Scientist: This site on the DUF3717 domain-containing protein from Pelagibacterium mixes greasy helical side chains with acidic ones, beside an N-terminal loop. How does a nanobody cover the hydrophobic surface while accommodating those charges?

The target sequence is MKTLTRNELALMLVWTFRDQRVESAAKPHGDALALYCNVMALPVAEAATIVHHARSGDVPPSDPVALARWTRGMILLCDMLAQPMCSLSIAEADGKPAGLAA

The starting nanobody is EVQLVESGGRLVRTGGSLRLSCAASGLDSPVYDISWFRQAPGKEREVVADITLIDGSTWHADFVKGRFTISRDNAKNTVYLQMNSLKPEDTAVYYCARRRLLIRDSKPHWGQGTQVTVSS

Folding the sequences together gives this model.
Amino acid sequence: MKTLTRNELALMLVWTFRDQRVESAAKPHGDALALYCNVMALPVAEAATIVHHARSGDVPPSDPVALARWTRGMILLCDMLAQPMCSLSIAEADGKPAGLAA
Amino acid sequence: EVQLVESGGRLVRTGGSLRLSCAASGLDSPVYDISWFRQAPGKEREVVADITLIDGSTWHADFVKGRFTISRDNAKNTVYLQMNSLKPEDTAVYYCARRRLLIRDSKPHWGQGTQVTVSS
């Protein structure tokens, strides 16, 4: 069964904030509104970074400082959505490559 | 409101090829995948292949790798399963399913299925 990747989530954030304009649209798509609500539940700094870069499509951020905060925000968002962690974050952080398919 | 309609299933010889189609209405957001499953008589339904709508990335089960290819027509809401080098073991009802990706343990929405029979 395929798991959601961080890149796929990043593209869904661009769809939500740039294409659907969820922050100002009168009738945004219900899926965009749901993702928006989850982003707004993140800590303020991570949420702000995600929204800023998703609006512009600069995902992941090219600036290294923004990238670090973005990455933390994406990990927190994946956890909040109750999605399996991307294989790179858990297995690699453990220092054990695990039996994951590569 | 969401409808998935499979077509293209028929009888084919071993070694033959077949292309299944899944016409999906209501694909108005990119937060889904579309999968092909199959169910042979007396067996559990099993996932065959998957395509994620946001970026078109694909996955294939090991037992079909190199033989089956999932694809999507970008201009239409149609997902295909190209099946080559068919074997009698591929005989099953094939289902397409839509699953929402942003919910843990999301339940698929199923089509009605299309019968594929591979004869020796």

Colleague: Its CDR1 lies against target W15, H29 and D31, CDR2 spans target K2 to M12, and CDR3 reaches target M12, D31 and Q83. Every structure and binding outcome here is computed, and none is measured.

Scientist: With that design as the baseline, what about V31L/I54L? Binder V31 touches target M12 and D31, and I54 rests against target E8, L11 and M12.

Colleague: The pair is predicted to impair binding, and no reliable pose emerges. Leucine keeps the hydrophobicity but moves the branch point, so shape probably matters at one or both positions.

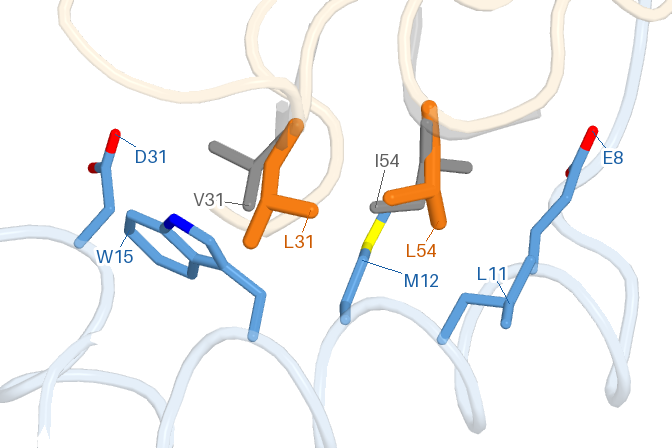
V31L/I54L is overlaid on the earlier pose, with old side chains gray, new ones orange, and target E8, L11, M12, W15 and D31 blue. Only one of the repeated predictions is pictured each time, with dashes for its possible hydrogen bonds; the text follows the consensus of the predictions, so the two can differ.

Scientist: And T52Y? This CDR2 threonine hydrogen-bonds to target K2 and touches E8.

Colleague: That mutant is predicted to bind far better and becomes the baseline. Tyrosine hydrogen-bonds to the backbone of target K2 and L4 and lies along K2, T3, L4 and E8. The pose shifts, adding contacts that include a hydrogen bond from binder Y32 to target D31. The larger ring plausibly anchors the target's N-terminal loop.

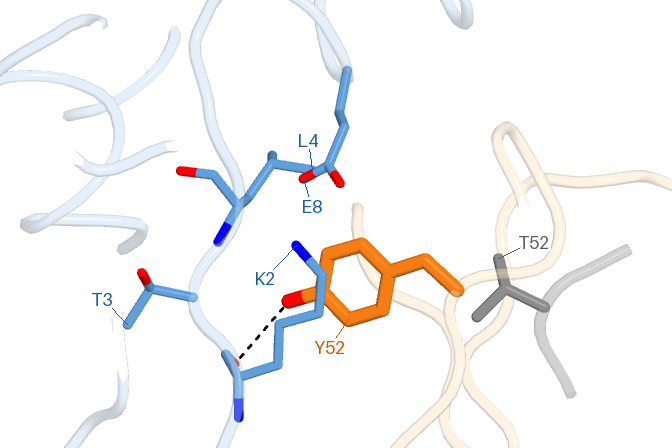
T52Y is shown with target K2, T3, L4 and E8.

Scientist: What does S29R/L102I do? Binder S29 touches target W15 and hydrogen-bonds to D31, while L102 in CDR3 nestles against target M12, L35 and L81.

Colleague: It is predicted to impair binding severely, leaving no trustworthy complex. Arginine may crowd the serine's spot, or isoleucine may fit the hydrophobic patch poorly.

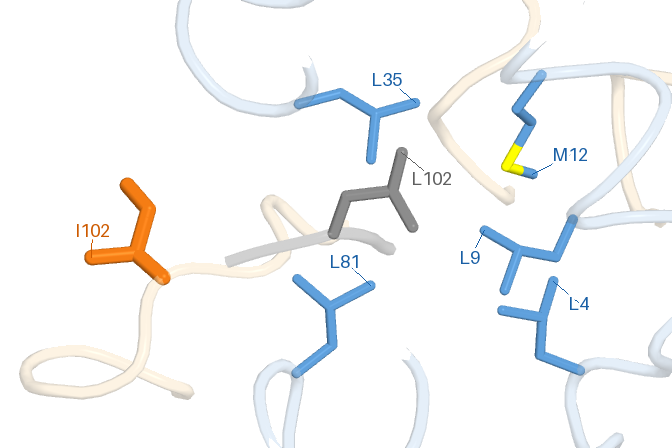
L102I is overlaid on the earlier pose near target M12, L35 and L81.

Scientist: How about I103V, at a CDR3 position with no consistent target contact?

Colleague: Predicted binding is essentially unchanged, so the baseline stays. Valine grazes target L81, and binder R104 gains hydrogen bonds to the backbone of target D79 and M80, without evident benefit. Position 103 seems peripheral.

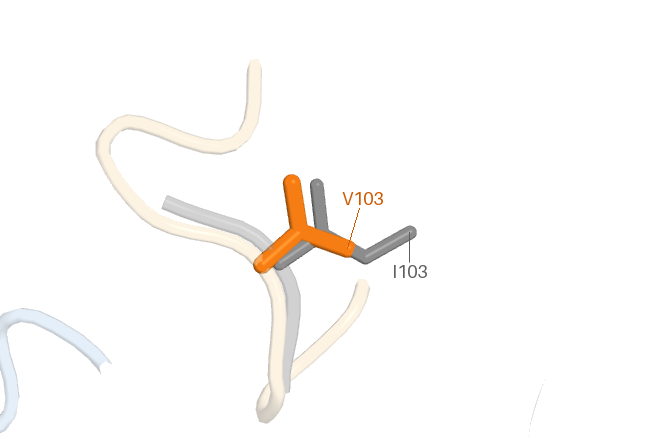
I103V is shown with no target residue close enough to draw.

Scientist: And Y52V/P108Y? Binder Y52 lines the target's N-terminal loop, whereas P108 in CDR3 has no regular partner.

Colleague: This mutant is predicted to bind worse. In a shifted pose, Y108 reaches target M1, while V52 touches only target K2 and E8. Losing tyrosine's backbone hydrogen bonds could explain it, though the mutations aren't separated.

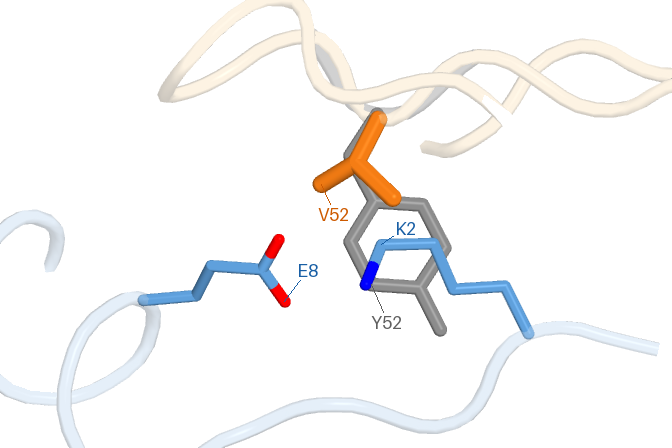
Y52V appears beside target K2 and E8, with the old binder overlaid on the new pose.

Scientist: What about P30G/L101F? Binder P30 leans on target W15, and L101 brushes target M12 and Q83.

Colleague: Together they are predicted to impair binding greatly, and the placement is uncertain. Glycine may loosen CDR1 and give up the tryptophan contact, or phenylalanine may be too bulky.

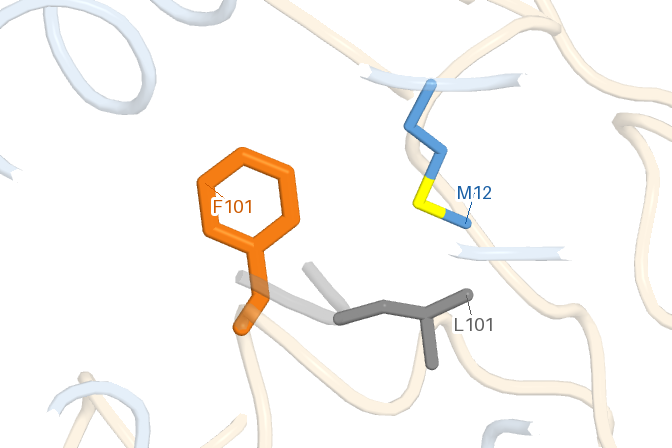
L101F is overlaid on the earlier pose beside target M12.

Scientist: Neither binder residue changed in L53I/P108Y keeps a steady target contact. What happens there?

Colleague: The mutant is predicted to bind far worse, without a dependable pose. The contacts don't explain this, although altered loop conformation might.

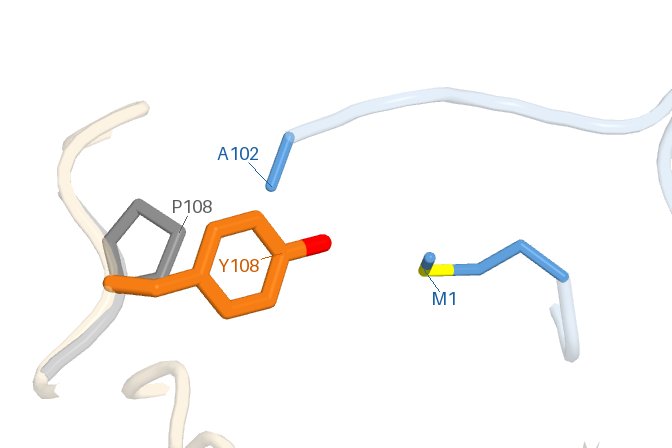
P108Y is overlaid on the earlier pose near target M1 and A102.

Scientist: And D50E/R104H? Binder D50 touches target M1 and K2 and hydrogen-bonds to the K2 backbone, while R104 meets target A82.

Colleague: These mutations are predicted to impair binding sharply, and new contacts can't be assigned. Glutamate's extra length may fit badly, or histidine may lack arginine's reach.

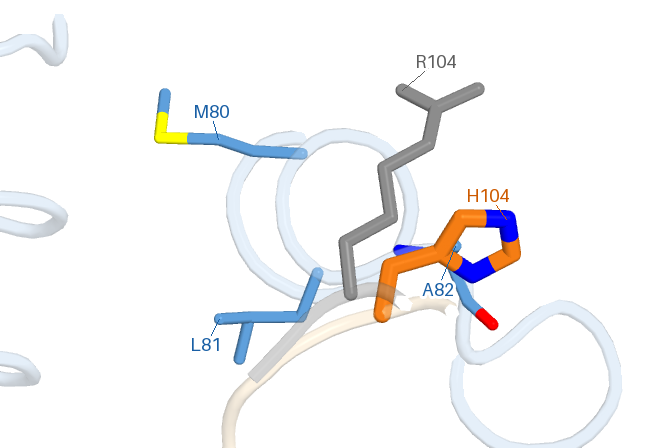
R104H is overlaid on the earlier pose near target M80, L81 and A82.

Scientist: What of P30D/Y52T, changing the proline against target W15 and the tyrosine along target K2 to L4?

Colleague: It is predicted to bind much worse, with no convincing arrangement. Restoring threonine presumably surrenders the earlier gain, and aspartate may be a poor neighbour for tryptophan.

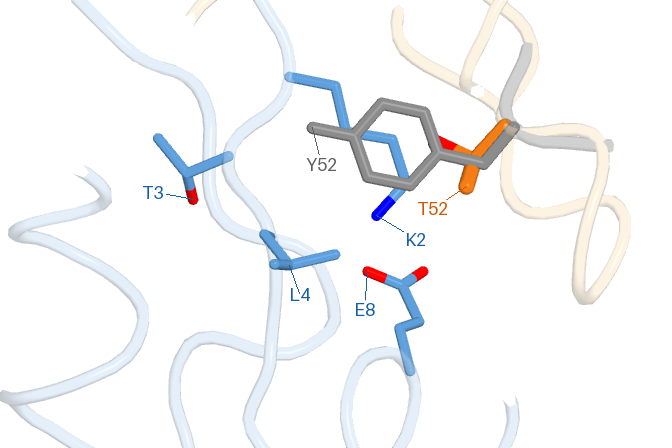
Y52T is overlaid on the earlier pose with target K2, T3, L4 and E8.

Scientist: How does S29Q fare alone? That serine sits against target W15 and hydrogen-bonds to D31.

Colleague: This single mutation is predicted to impair binding severely, and no pose is reliable. Glutamine can also hydrogen-bond, so size is the likelier problem, consistent with the arginine mutant.

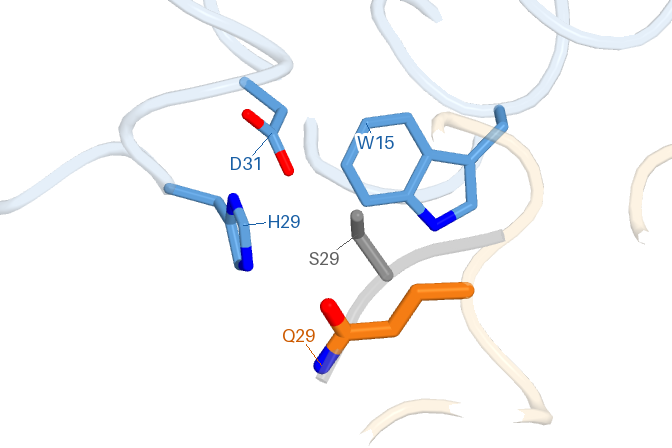
S29Q is overlaid on the earlier pose among target W15, H29 and D31.

Scientist: And Y52F/R100G? Binder Y52 hydrogen-bonds to the target backbone, and R100 in CDR3 forms a salt bridge with target D31.

Colleague: The combination is predicted to bind far worse, with its position unresolved. Phenylalanine lacks the hydroxyl, while glycine removes the charge and adds flexibility. Either could be responsible.

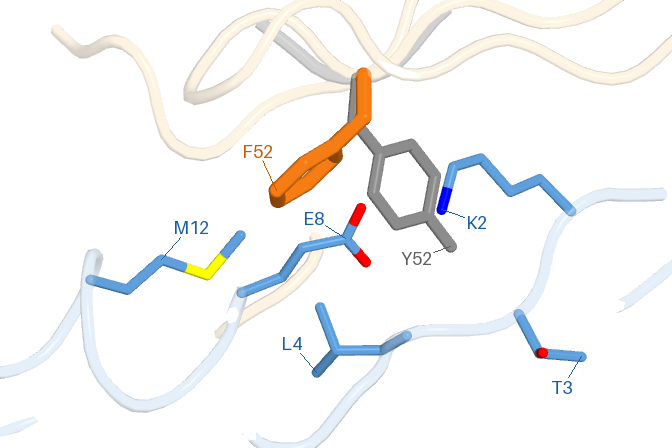
Y52F is overlaid on the earlier pose near target K2, T3, L4 and E8.

Scientist: What about I54R/R100K? Binder I54 covers target E8, L11 and M12, and R100 pairs with target D31.

Colleague: It is predicted to impair binding heavily, giving no credible complex. Arginine brings charge onto a largely greasy patch, a plausible cost, but lysine's different geometry could also contribute.

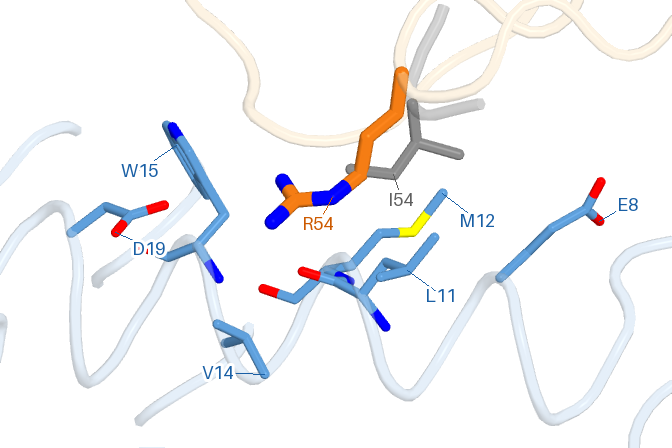
I54R is overlaid on the earlier pose near target E8, L11, M12 and W15.

Scientist: And L102Y, replacing the leucine against target M12, L35 and L81?

Colleague: With tyrosine there, the nanobody is predicted to bind far worse and can't be placed confidently. This hydrophobic patch probably suits leucine's shape better than a larger, hydroxyl-bearing ring.

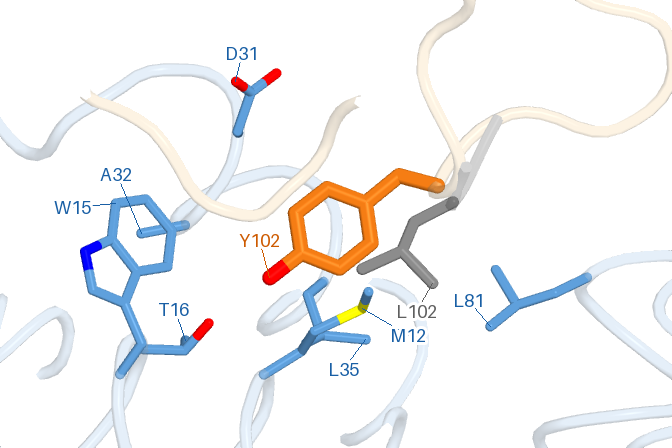
L102Y is overlaid on the earlier pose near target M12, W15, L35 and L81.

Scientist: What does D50M/I103V do? Binder D50 contacts target M1 and K2, including the K2 backbone, and I103 has no stable partner.

Colleague: It is predicted to improve binding, and both mutations join the baseline. M50 lies against target M1 and K2 without the hydrogen bond, and V103 skims target L81. Target L4 gains contact with binder L102 but loses its hydrogen bond to binder Y52. Since I103V alone is neutral, D50M probably drives the gain, perhaps by giving target M1 a nonpolar neighbour.

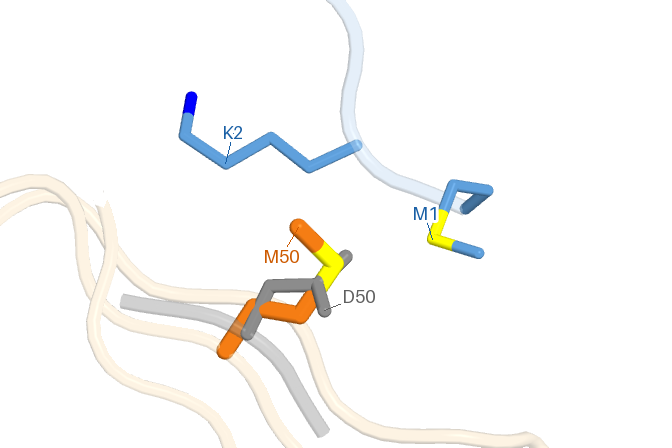
D50M is shown with target M1 and K2.

Scientist: How about V31K/L102W? Binder V31 touches target M12 and D31, and L102 now meets target L4, L9, M12, L35 and L81.

Colleague: That mutant is predicted to bind much worse, with no clear docking. Tryptophan may overfill the patch, as tyrosine seems to, or lysine may sit poorly against target M12.

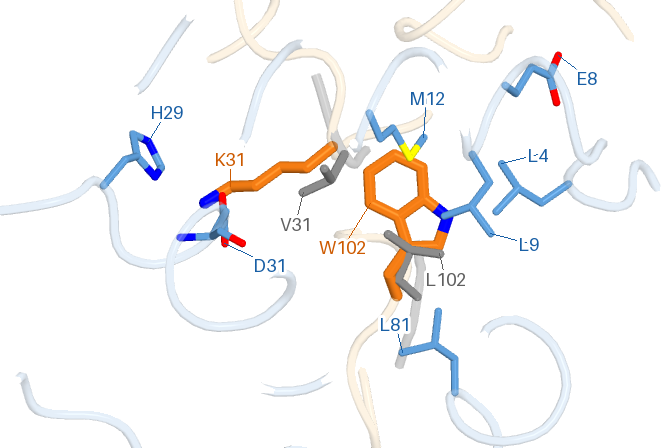
V31K/L102W is overlaid on the earlier pose near target L4, L9, M12, D31 and L81.

Scientist: And D55S/R100H? Binder D55 sits against the similarly charged target E8, while R100 makes its salt bridge with target D31.

Colleague: The pair is predicted to improve binding and is carried forward. S55 hydrogen-bonds to target E8, which loses its bond to binder S57, and H100 hydrogen-bonds to target D31. Relief of charge repulsion is a plausible reason, but neither mutation is isolated.

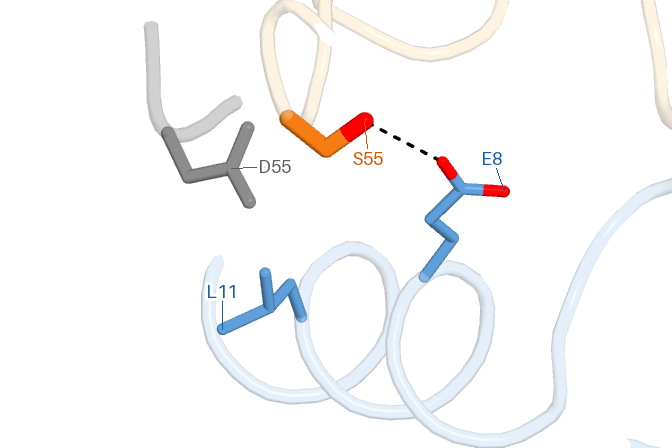
D55S is shown with target E8 and L11.

Scientist: Which design ranks highest overall?

Colleague: The one carrying D50M/T52Y/D55S/R100H/I103V. It is predicted to bind far better than the start, with a confidently modelled interface.

Its sequence is EVQLVESGGRLVRTGGSLRLSCAASGLDSPVYDISWFRQAPGKEREVVAMIYLISGSTWHADFVKGRFTISRDNAKNTVYLQMNSLKPEDTAVYYCARRHLLVRDSKPHWGQGTQVTVSS

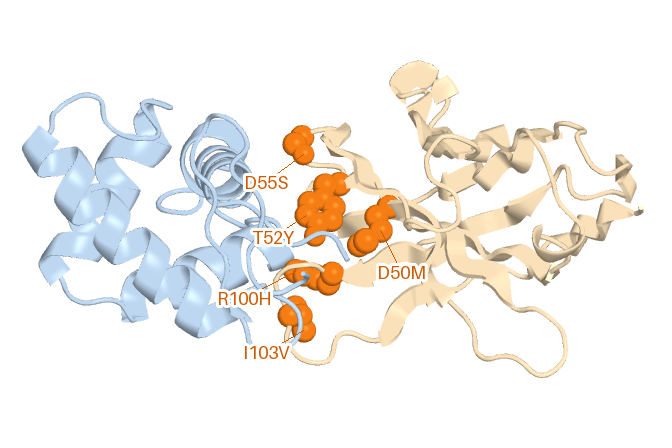
The whole complex shows the target in pale blue and the binder in pale orange, with side chains that differ from the start as orange spheres.

Scientist: So what does this target want from a binder?

Colleague: Along the target's N-terminal loop, the predictions favor tyrosine at binder position 52 and probably methionine at 50. Around target M12, they favor keeping the binder's aliphatic V31, I54 and L102, with binder P30 against target W15. The target's acids appear to suit hydrogen-bond donors: binder S55 for target E8, and binder S29, Y32 and H100 for target D31, where a salt bridge seems dispensable.

The clearest things to avoid are a long side chain at binder position 29, a bulky aromatic at 102 and a small residue at 52. Positive charge at 31 or 54 and an acid at 55 also look unfavorable, though that evidence comes only from paired mutations.